Biochemist: The target is an unannotated protein from a freshwater metagenome, possibly just one domain of it: MATVRLRRGAQEDVAKADGSQLSAIANGLKKLQVSPDLRGEALGDNLAGYRKLVLGCRKLRIVYKYDPLEDLVIVIAIGRRRDEEVYKLALSRISDDSADSLGDI

The starting binder is a nanobody, numbered sequentially rather than by an antibody scheme: QVQLVESGGGSVQAGGSLRLSCAASGTISSINGMGWFRQAPGKEREGVAALRLRDGSTYYADSVKGRFTVSLDNAKNTVYLQMNSLKPEDTALYYCAALAFGDWYRNTVEVAIYWGQGTQVTVSA

Structure prediction before any mutation:
């Protein structure tokens, strides 16, 4: 099974989730442990190389990438599709490597 | 590595009460949240109640608000689900879950979700 790791921003996304969102996130993260390169859908454009997994509530997405050499999933962002929120968040985090230095849970 | 051991399930008539327990052991300092999920036959697993360890905040599904209470005994590393005024629609396999964060490495943290084996709750009309 693949190892799933969160960047700091994604850890913050989990920390802010309400209970129903957290339930959907938990199920989604479990799914990413198995065949993460076959789950979800590949993203293009400025997020080429990343994938999204639609969560059970259909309002949330997990944006991640998979490193097959290390069998590693790196989650960049968890958020709503509404107004492209999660994709904008992921893009800003990829551009700002220092974003993961903050936050507690 | 976290182990979760559930107990307290059983059969009860509508209007009755049950208390579920979930004892955590292992690397419990890594646990960030604990909660209860349930799965009825033919349905997806749904969140029922959760407790965030950092600040003690709680969440309840709308269907159980006012009837169920989640609580934590830090000394025993045990989370409880007190279920009152039970209804037949509460019949399900109830799972304890723990969300754990590991050490930071290269600006990432490993996330792990641990599940109990489940305990059956059956509420007859």
């Amino acid at each position: 099974m693949a190892t799933v790791r969160l960047r700091r921003g994604a850890q913050e996304d989990v920390a802010k989730a309400d209970g129903s969102q957290l339930s959907a996130i938990a199920n989604g993260l479990k799914k990413l442990q198995v065949s993460p390169d076959l789950r979800g859908e590949a993203l293009g454009d400025n997020l080429a190389g990343y994938r999204k997994l639609v969560l059970g509530c259909r309002k949330l997405r997990i944006v991640y990438k998979y490193d097959p050499l290390e069998d590693l999933v790196i989650v960049i962002a968890i958020g709503r599709r509404r107004d492209e929120e999660v994709y904008k968040l992921a893009l800003s985090r990829i551009s700002d490597d220092s974003a993961d230095s903050l936050g507690d849970i | 590595q976290v182990q979760l051991v559930e107990s307290g399930g059983g059969s009860v008539q509508a209007g009755g009460s049950l208390r579920l327990s979930c004892a955590a052991s292992g690397t419990i300092s890594s646990i960030n949240g604990m909660g209860w999920f349930r799965q009825a036959p033919g349905k997806e697993r749904e969140g029922v109640a959760a407790l965030r360890l950092r600040d003690g905040s709680t969440y309840y599904a709308d269907s159980v608000k006012g009837r169920f209470t989640v609580s934590l005994d830090n000394a025993k590393n045990t989370v409880y689900l007190q279920m009152n005024s039970l209804k037949p629609e509460d019949t399900a396999l109830y799972y304890c879950a723990a969300l754990a964060f590991g050490d930071w490495y290269r600006n990432t943290v490993e996330v792990a979700i641990y599940w109990g084996q489940g305990t059956q709750v059956t509420v007859s009309a």

Where do they meet?

Structural biologist: Every structure and binding effect here is a computed prediction, not a measurement. The binder's CDR3 runs along the target's N-terminal strand, pairing backbones with Val4 and Leu6. The target's neighboring helices, from Arg8 to around Lys30, meet CDR3, CDR2 and the framework.

Biochemist: What does I113Y do in CDR3?

Structural biologist: It underperforms the start in silico. Ile113 rests on the target's Ala26, and tyrosine extends to Leu29 and Lys30 too. That wider reach brings no benefit, and the contacts don't explain the loss.

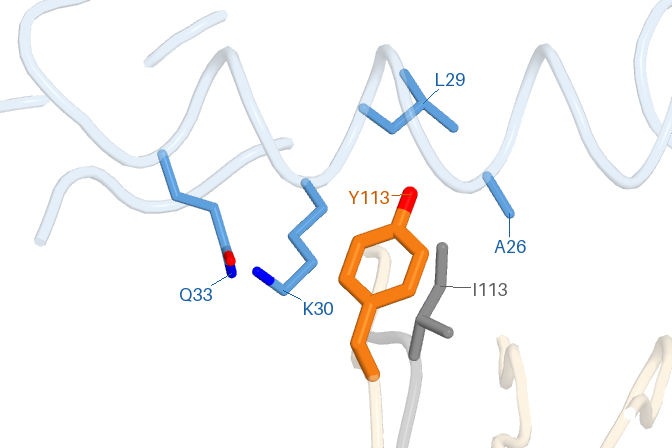
I113Y beside the target's Ala26, Leu29 and Lys30, with the old side chain gray, the new one orange and target residues blue. The close-ups each come from a single predicted structure, whose polar contacts are dashed; the text goes by what most predictions agree on, which may be fewer bonds.

Biochemist: And F101Y+T108Y, both in CDR3?

Structural biologist: The pair is predicted to be harmful. Phe101 packs against the target's Leu6, Gln11 and Val14, while Thr108 hydrogen-bonds to its Arg5 and lies along that strand. The candidate has no reliable pose, and I can't blame either mutation separately.

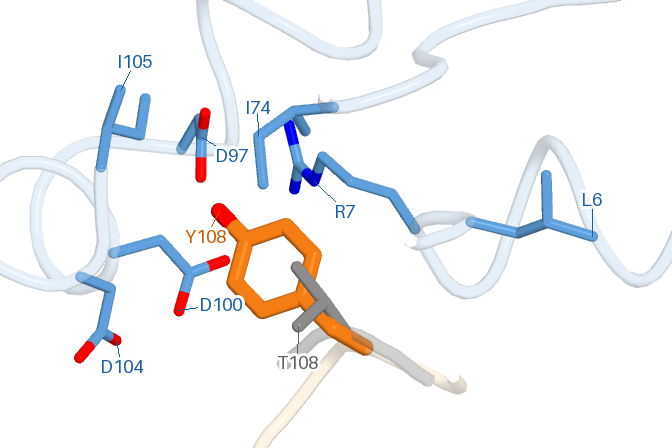
T108Y with the target's Leu6, Arg7 and Ile74.

Biochemist: What about N107R+E110D in the same loop?

Structural biologist: Predicted affinity decreases sharply, and the binder's placement becomes uncertain. Asn107 only grazes the target, whereas Glu110 forms a salt bridge with its Arg5. Aspartate keeps the charge but may be too short, although the new arginine could equally be responsible.

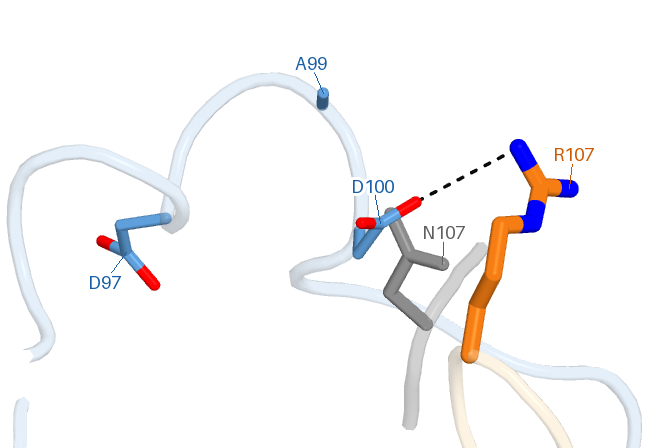
N107R with the target's Asp97, Ala99 and Asp100.

Biochemist: How does N107V fare on its own?

Structural biologist: It is far less likely to bind, by the model, and no dependable pose emerges. Asparagine's light contact around the target's Leu6 to Arg8 hardly explains that. Perhaps it supports a loop shape that branched, nonpolar valine disfavors.

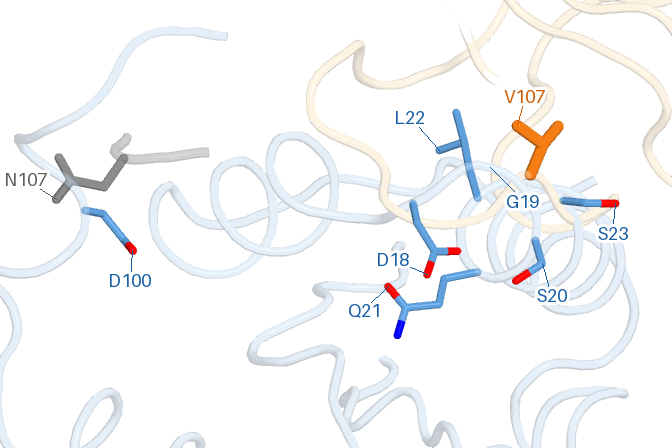
N107V laid onto the earlier design's pose, with the target's Asp18 to Ser23 and Asp100.

Biochemist: What happens with Y59L in CDR2?

Structural biologist: It is predicted to be tolerated, with essentially no change. Leucine covers the target's Gly19 and Ser20 as tyrosine does, so the ring and hydroxyl seem dispensable. The start remains the working design.

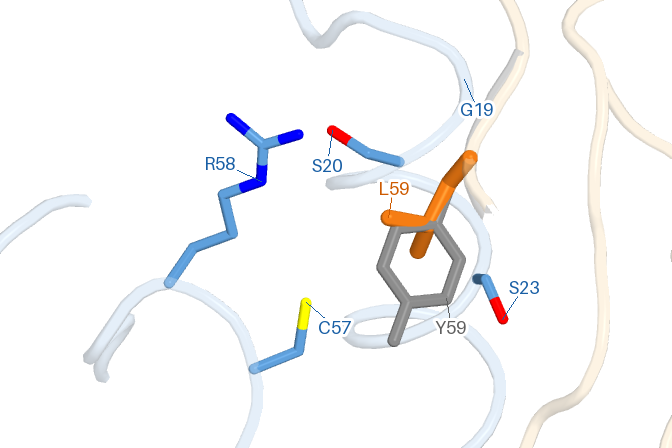
Y59L near the target's Gly19, Ser20 and Ser23, with the old binder laid onto the new pose.

Biochemist: Back in CDR3, what about V111W?

Structural biologist: The model predicts severe damage. Val111 pairs its backbone with the target's Val4 and nestles among Val4, Leu6 and Leu29. With tryptophan the pose is unresolved, plausibly because this hydrophobic niche is too small for it.

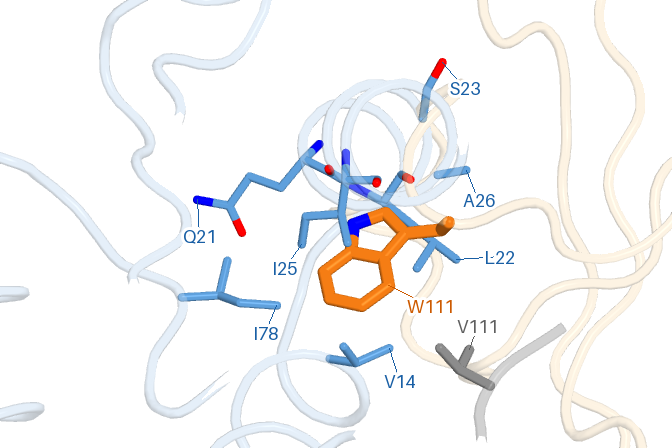
V111W laid onto the earlier design's pose, with the target's Leu22, Ile25 and Ala26.

Biochemist: And N32D, over in CDR1?

Structural biologist: It underperforms badly in silico and yields no trustworthy pose. Asn32 has no consistent contact with the target, so no lost interaction accounts for this. Since the size barely changes, I suspect the added negative charge.

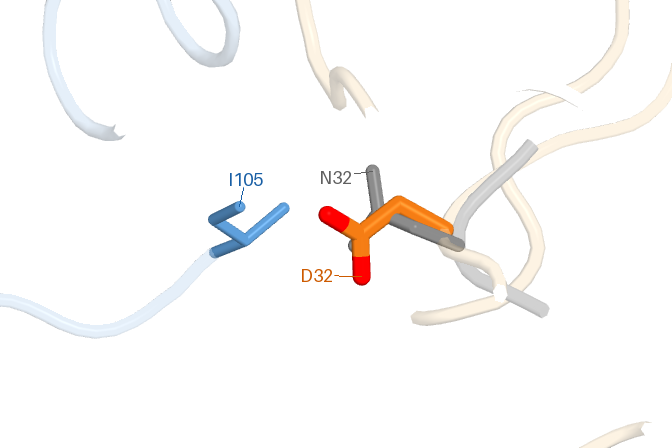
N32D laid onto the earlier design's pose, with the target's Ile105.

Biochemist: What comes of V109L in CDR3?

Structural biologist: Predicted affinity increases, and this becomes the working design. Leucine keeps valine's backbone pairing with the target's Leu6 but drops its packing on Gln11. The binder's Phe101 also loses contact with the target's Leu6 and Gln11, and its Glu110 stops packing on Arg5. The contacts leave the gain unexplained.

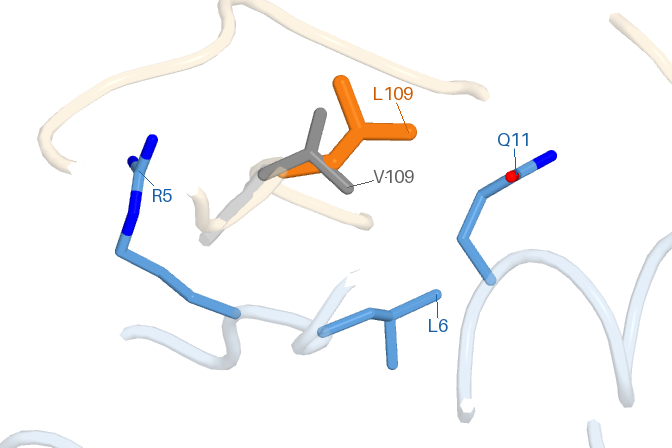
V109L with the target's Arg5, Leu6 and Gln11.

Biochemist: Then what does L109W do?

Structural biologist: It is predicted to be very damaging. The model can no longer place the binder reliably, leaving the pairing with the target's Leu6 in doubt. I infer room for valine or leucine here, but not for a rigid double ring.

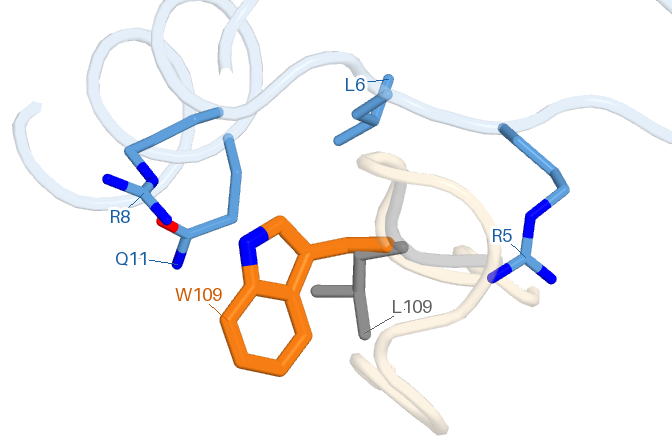
L109W with the target's Leu6, Arg8 and Gln11.

Biochemist: How about W104Y, also in CDR3?

Structural biologist: This candidate outperforms the working design in silico and replaces it, retaining Leu109. Tryptophan packs against the target's Arg8 and Gln11, whereas tyrosine hydrogen-bonds to Gln11. The loop also engages the target's C-terminal tail: the binder's Tyr105 meets Ile105, its Arg106 meets Gly103, and its Asn107 hydrogen-bonds to Asp104. Both the new polar contact and the tail may contribute.

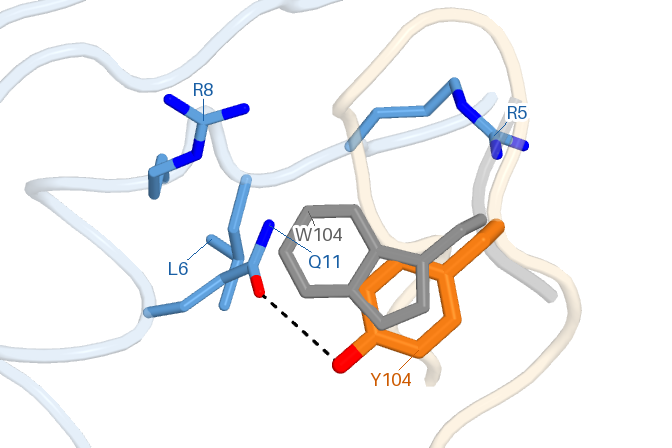
W104Y with the target's Arg5, Arg8 and Gln11.

Biochemist: On that background, what does N107D do?

Structural biologist: Binding is less likely, by the model. Asn107 now hydrogen-bonds to the target's Arg8 and Asp104, while aspartate merely brushes the surface. The binder's Arg106 also loses contacts with the tail. Aspartate's side chain cannot donate a hydrogen bond and may be repelled by the target's Asp104.

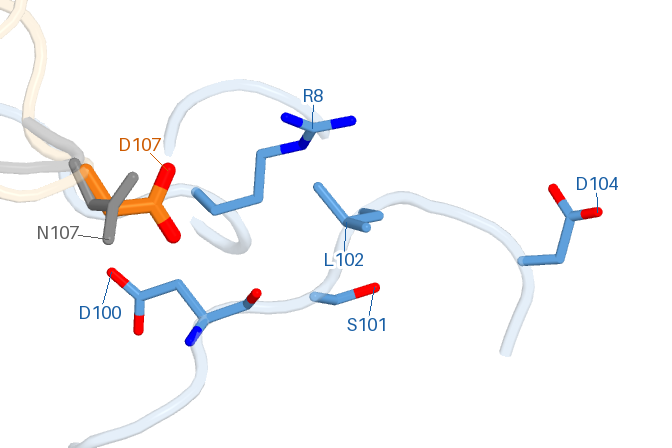
N107D with the target's Arg8, Asp100 and Asp104.

Biochemist: And E110N, further along the loop?

Structural biologist: Predicted affinity drops. Glutamate's salt bridge to the target's Arg5 and packing on Thr3 give way to a hydrogen bond with the Val4 backbone. The binder's Asn107 also lets go of the target's Arg8. A short, neutral side chain seems a poor substitute for one that reaches the arginine.

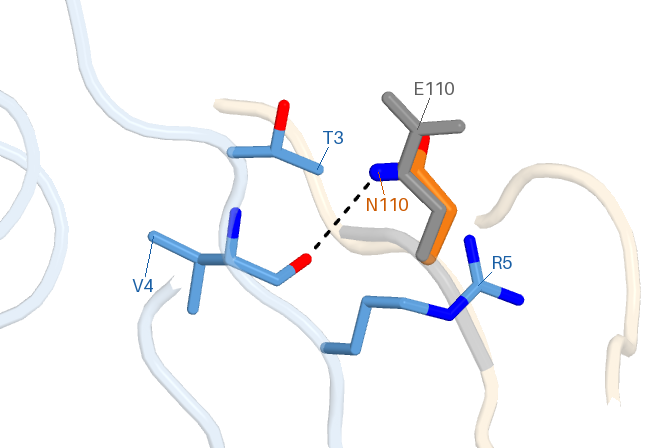
E110N with the target's Thr3, Val4 and Arg5.

Biochemist: What does I113Y do in the present working design?

Structural biologist: Here it is predicted to be strongly harmful. Isoleucine touches the target's Ala26 and Leu29, and tyrosine trades Leu29 for Lys30. The binder's Val111 loses Leu29 too, and its Asn107 loses contacts with the target's Arg8 and Asp104, although Glu110 regains packing on Arg5. Given both tyrosine candidates, the ring may sit less comfortably on this helix than isoleucine.

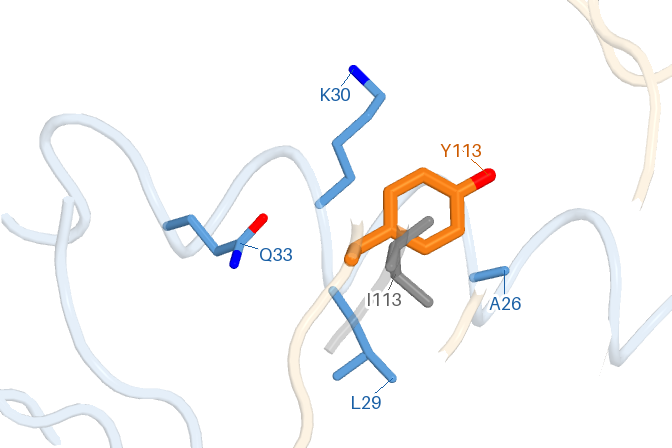
I113Y with the target's Ala26, Leu29, Lys30 and Gln33.

Biochemist: What about Y104F?

Structural biologist: It underperforms in silico. Without the hydroxyl, the hydrogen bond to the target's Gln11 disappears and the ring only skims Arg5 and Gln11. The binder's Arg106 gains a salt bridge to the target's Asp104 but loses Gly103, and its Asn107 stops hydrogen-bonding to Asp104. The hydroxyl may be why tyrosine beats both phenylalanine and tryptophan.

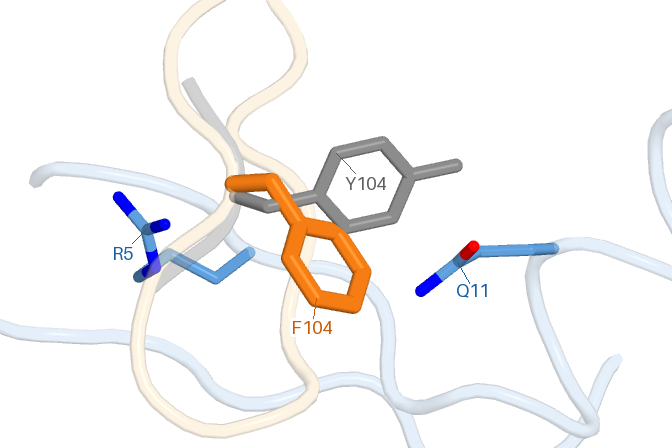
Y104F with the target's Arg5 and Gln11.

Biochemist: And V111Y+I113W together?

Structural biologist: The pair is much less likely to bind, by the model. Two compact side chains that share the target's Leu29 become bulky aromatics, and no convincing pose results. Crowding would fit the earlier candidates at both positions, but the blame can't be divided.

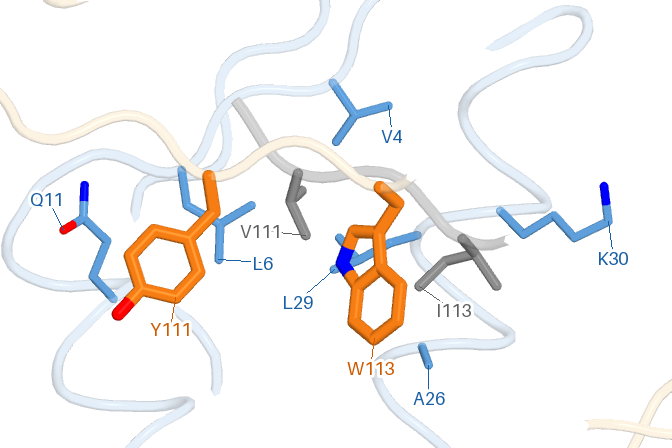
V111Y+I113W with the target's Val4, Leu6, Ala26 and Leu29.

Biochemist: What happens with N32W+G33A in CDR1?

Structural biologist: The pair is predicted to be advantageous and joins Tyr104 and Leu109 in the working design. Neither old residue makes steady contact, nor does Ala33, but Trp32 packs on the target's Val14, Ala15 and Leu22. That nonpolar patch could suit tryptophan and disfavor the earlier aspartate. Meanwhile, the binder's Arg106 stops packing on the target's Asp104, and its Asn107 loses the bond to Arg8. Alanine might help shape the loop, so neither mutation gets sole credit.

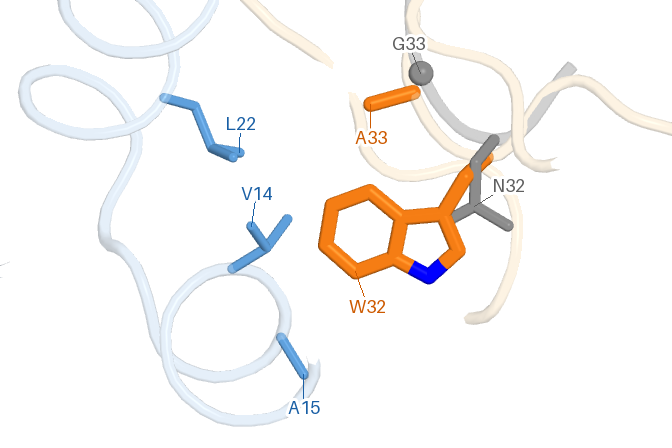
N32W+G33A with the target's Val14, Ala15 and Leu22.

Biochemist: What does R52G do in CDR2?

Structural biologist: Predicted affinity falls steeply. Arg52 hydrogen-bonds to the backbone of the target's Ala15 and Ala17, at the end of a helix, and glycine offers no replacement. The binder's Trp32 also loses the target's Ala15 and Leu22, and its Phe37 loses Ala26. The arginine appears to anchor the surrounding packing.

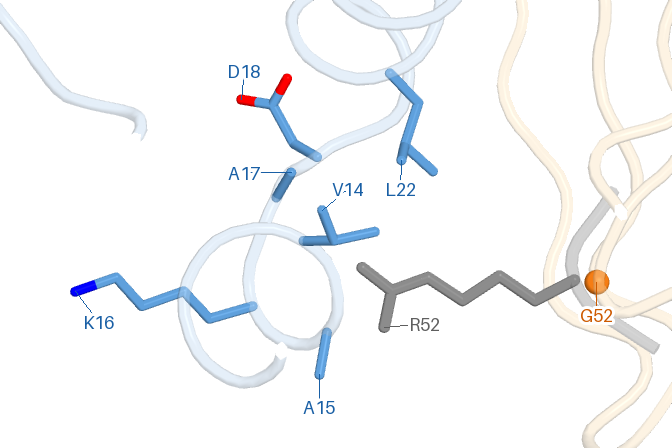
R52G with the target's Ala15, Ala17 and Leu22.

Biochemist: So which design comes out best?

Structural biologist: The one carrying N32W+G33A+W104Y+V109L, which far outperforms the start in silico and has a confidently predicted interface: QVQLVESGGGSVQAGGSLRLSCAASGTISSIWAMGWFRQAPGKEREGVAALRLRDGSTYYADSVKGRFTVSLDNAKNTVYLQMNSLKPEDTALYYCAALAFGDYYRNTLEVAIYWGQGTQVTVSA

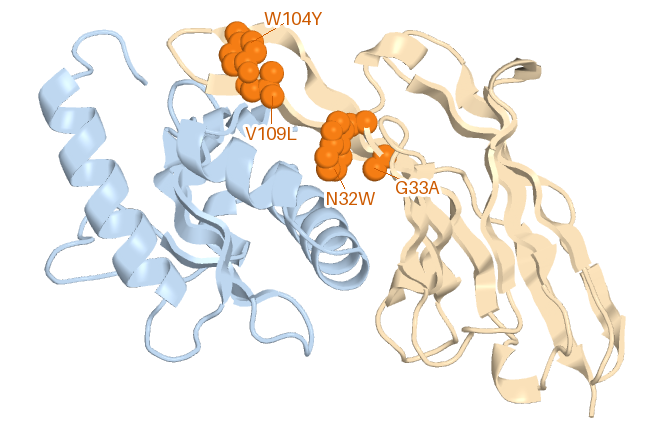
The whole final complex, with the target pale blue, the binder pale orange and side chains that differ from the start as orange spheres.

Biochemist: What does this target want from a binder?

Structural biologist: The predictions favor a CDR3 that pairs with the target's strand, through binder positions 109 and 111, while Thr108 and Glu110 engage the target's Arg5. They favor aliphatic side chains there and on the adjacent helix: leucine at 109, valine at 111 and isoleucine at 113. Earlier in the loop they prefer asparagine at 107, bonded to the target's Asp104, and tyrosine at 104, although its bond to the target's Gln11 is not a steady feature of the final model.

Outside CDR3, they favor the binder's Arg52 holding the target's backbone at Ala15 and Ala17, and Trp32, accompanied by Ala33, covering the patch around the target's Val14 and Leu22. Binder position 59 accepts tyrosine or leucine. The changes to avoid, by these predictions, are bulky aromatics at binder positions 109, 111 and 113, aspartate at 32, and giving up Arg52, Asn107 or Glu110.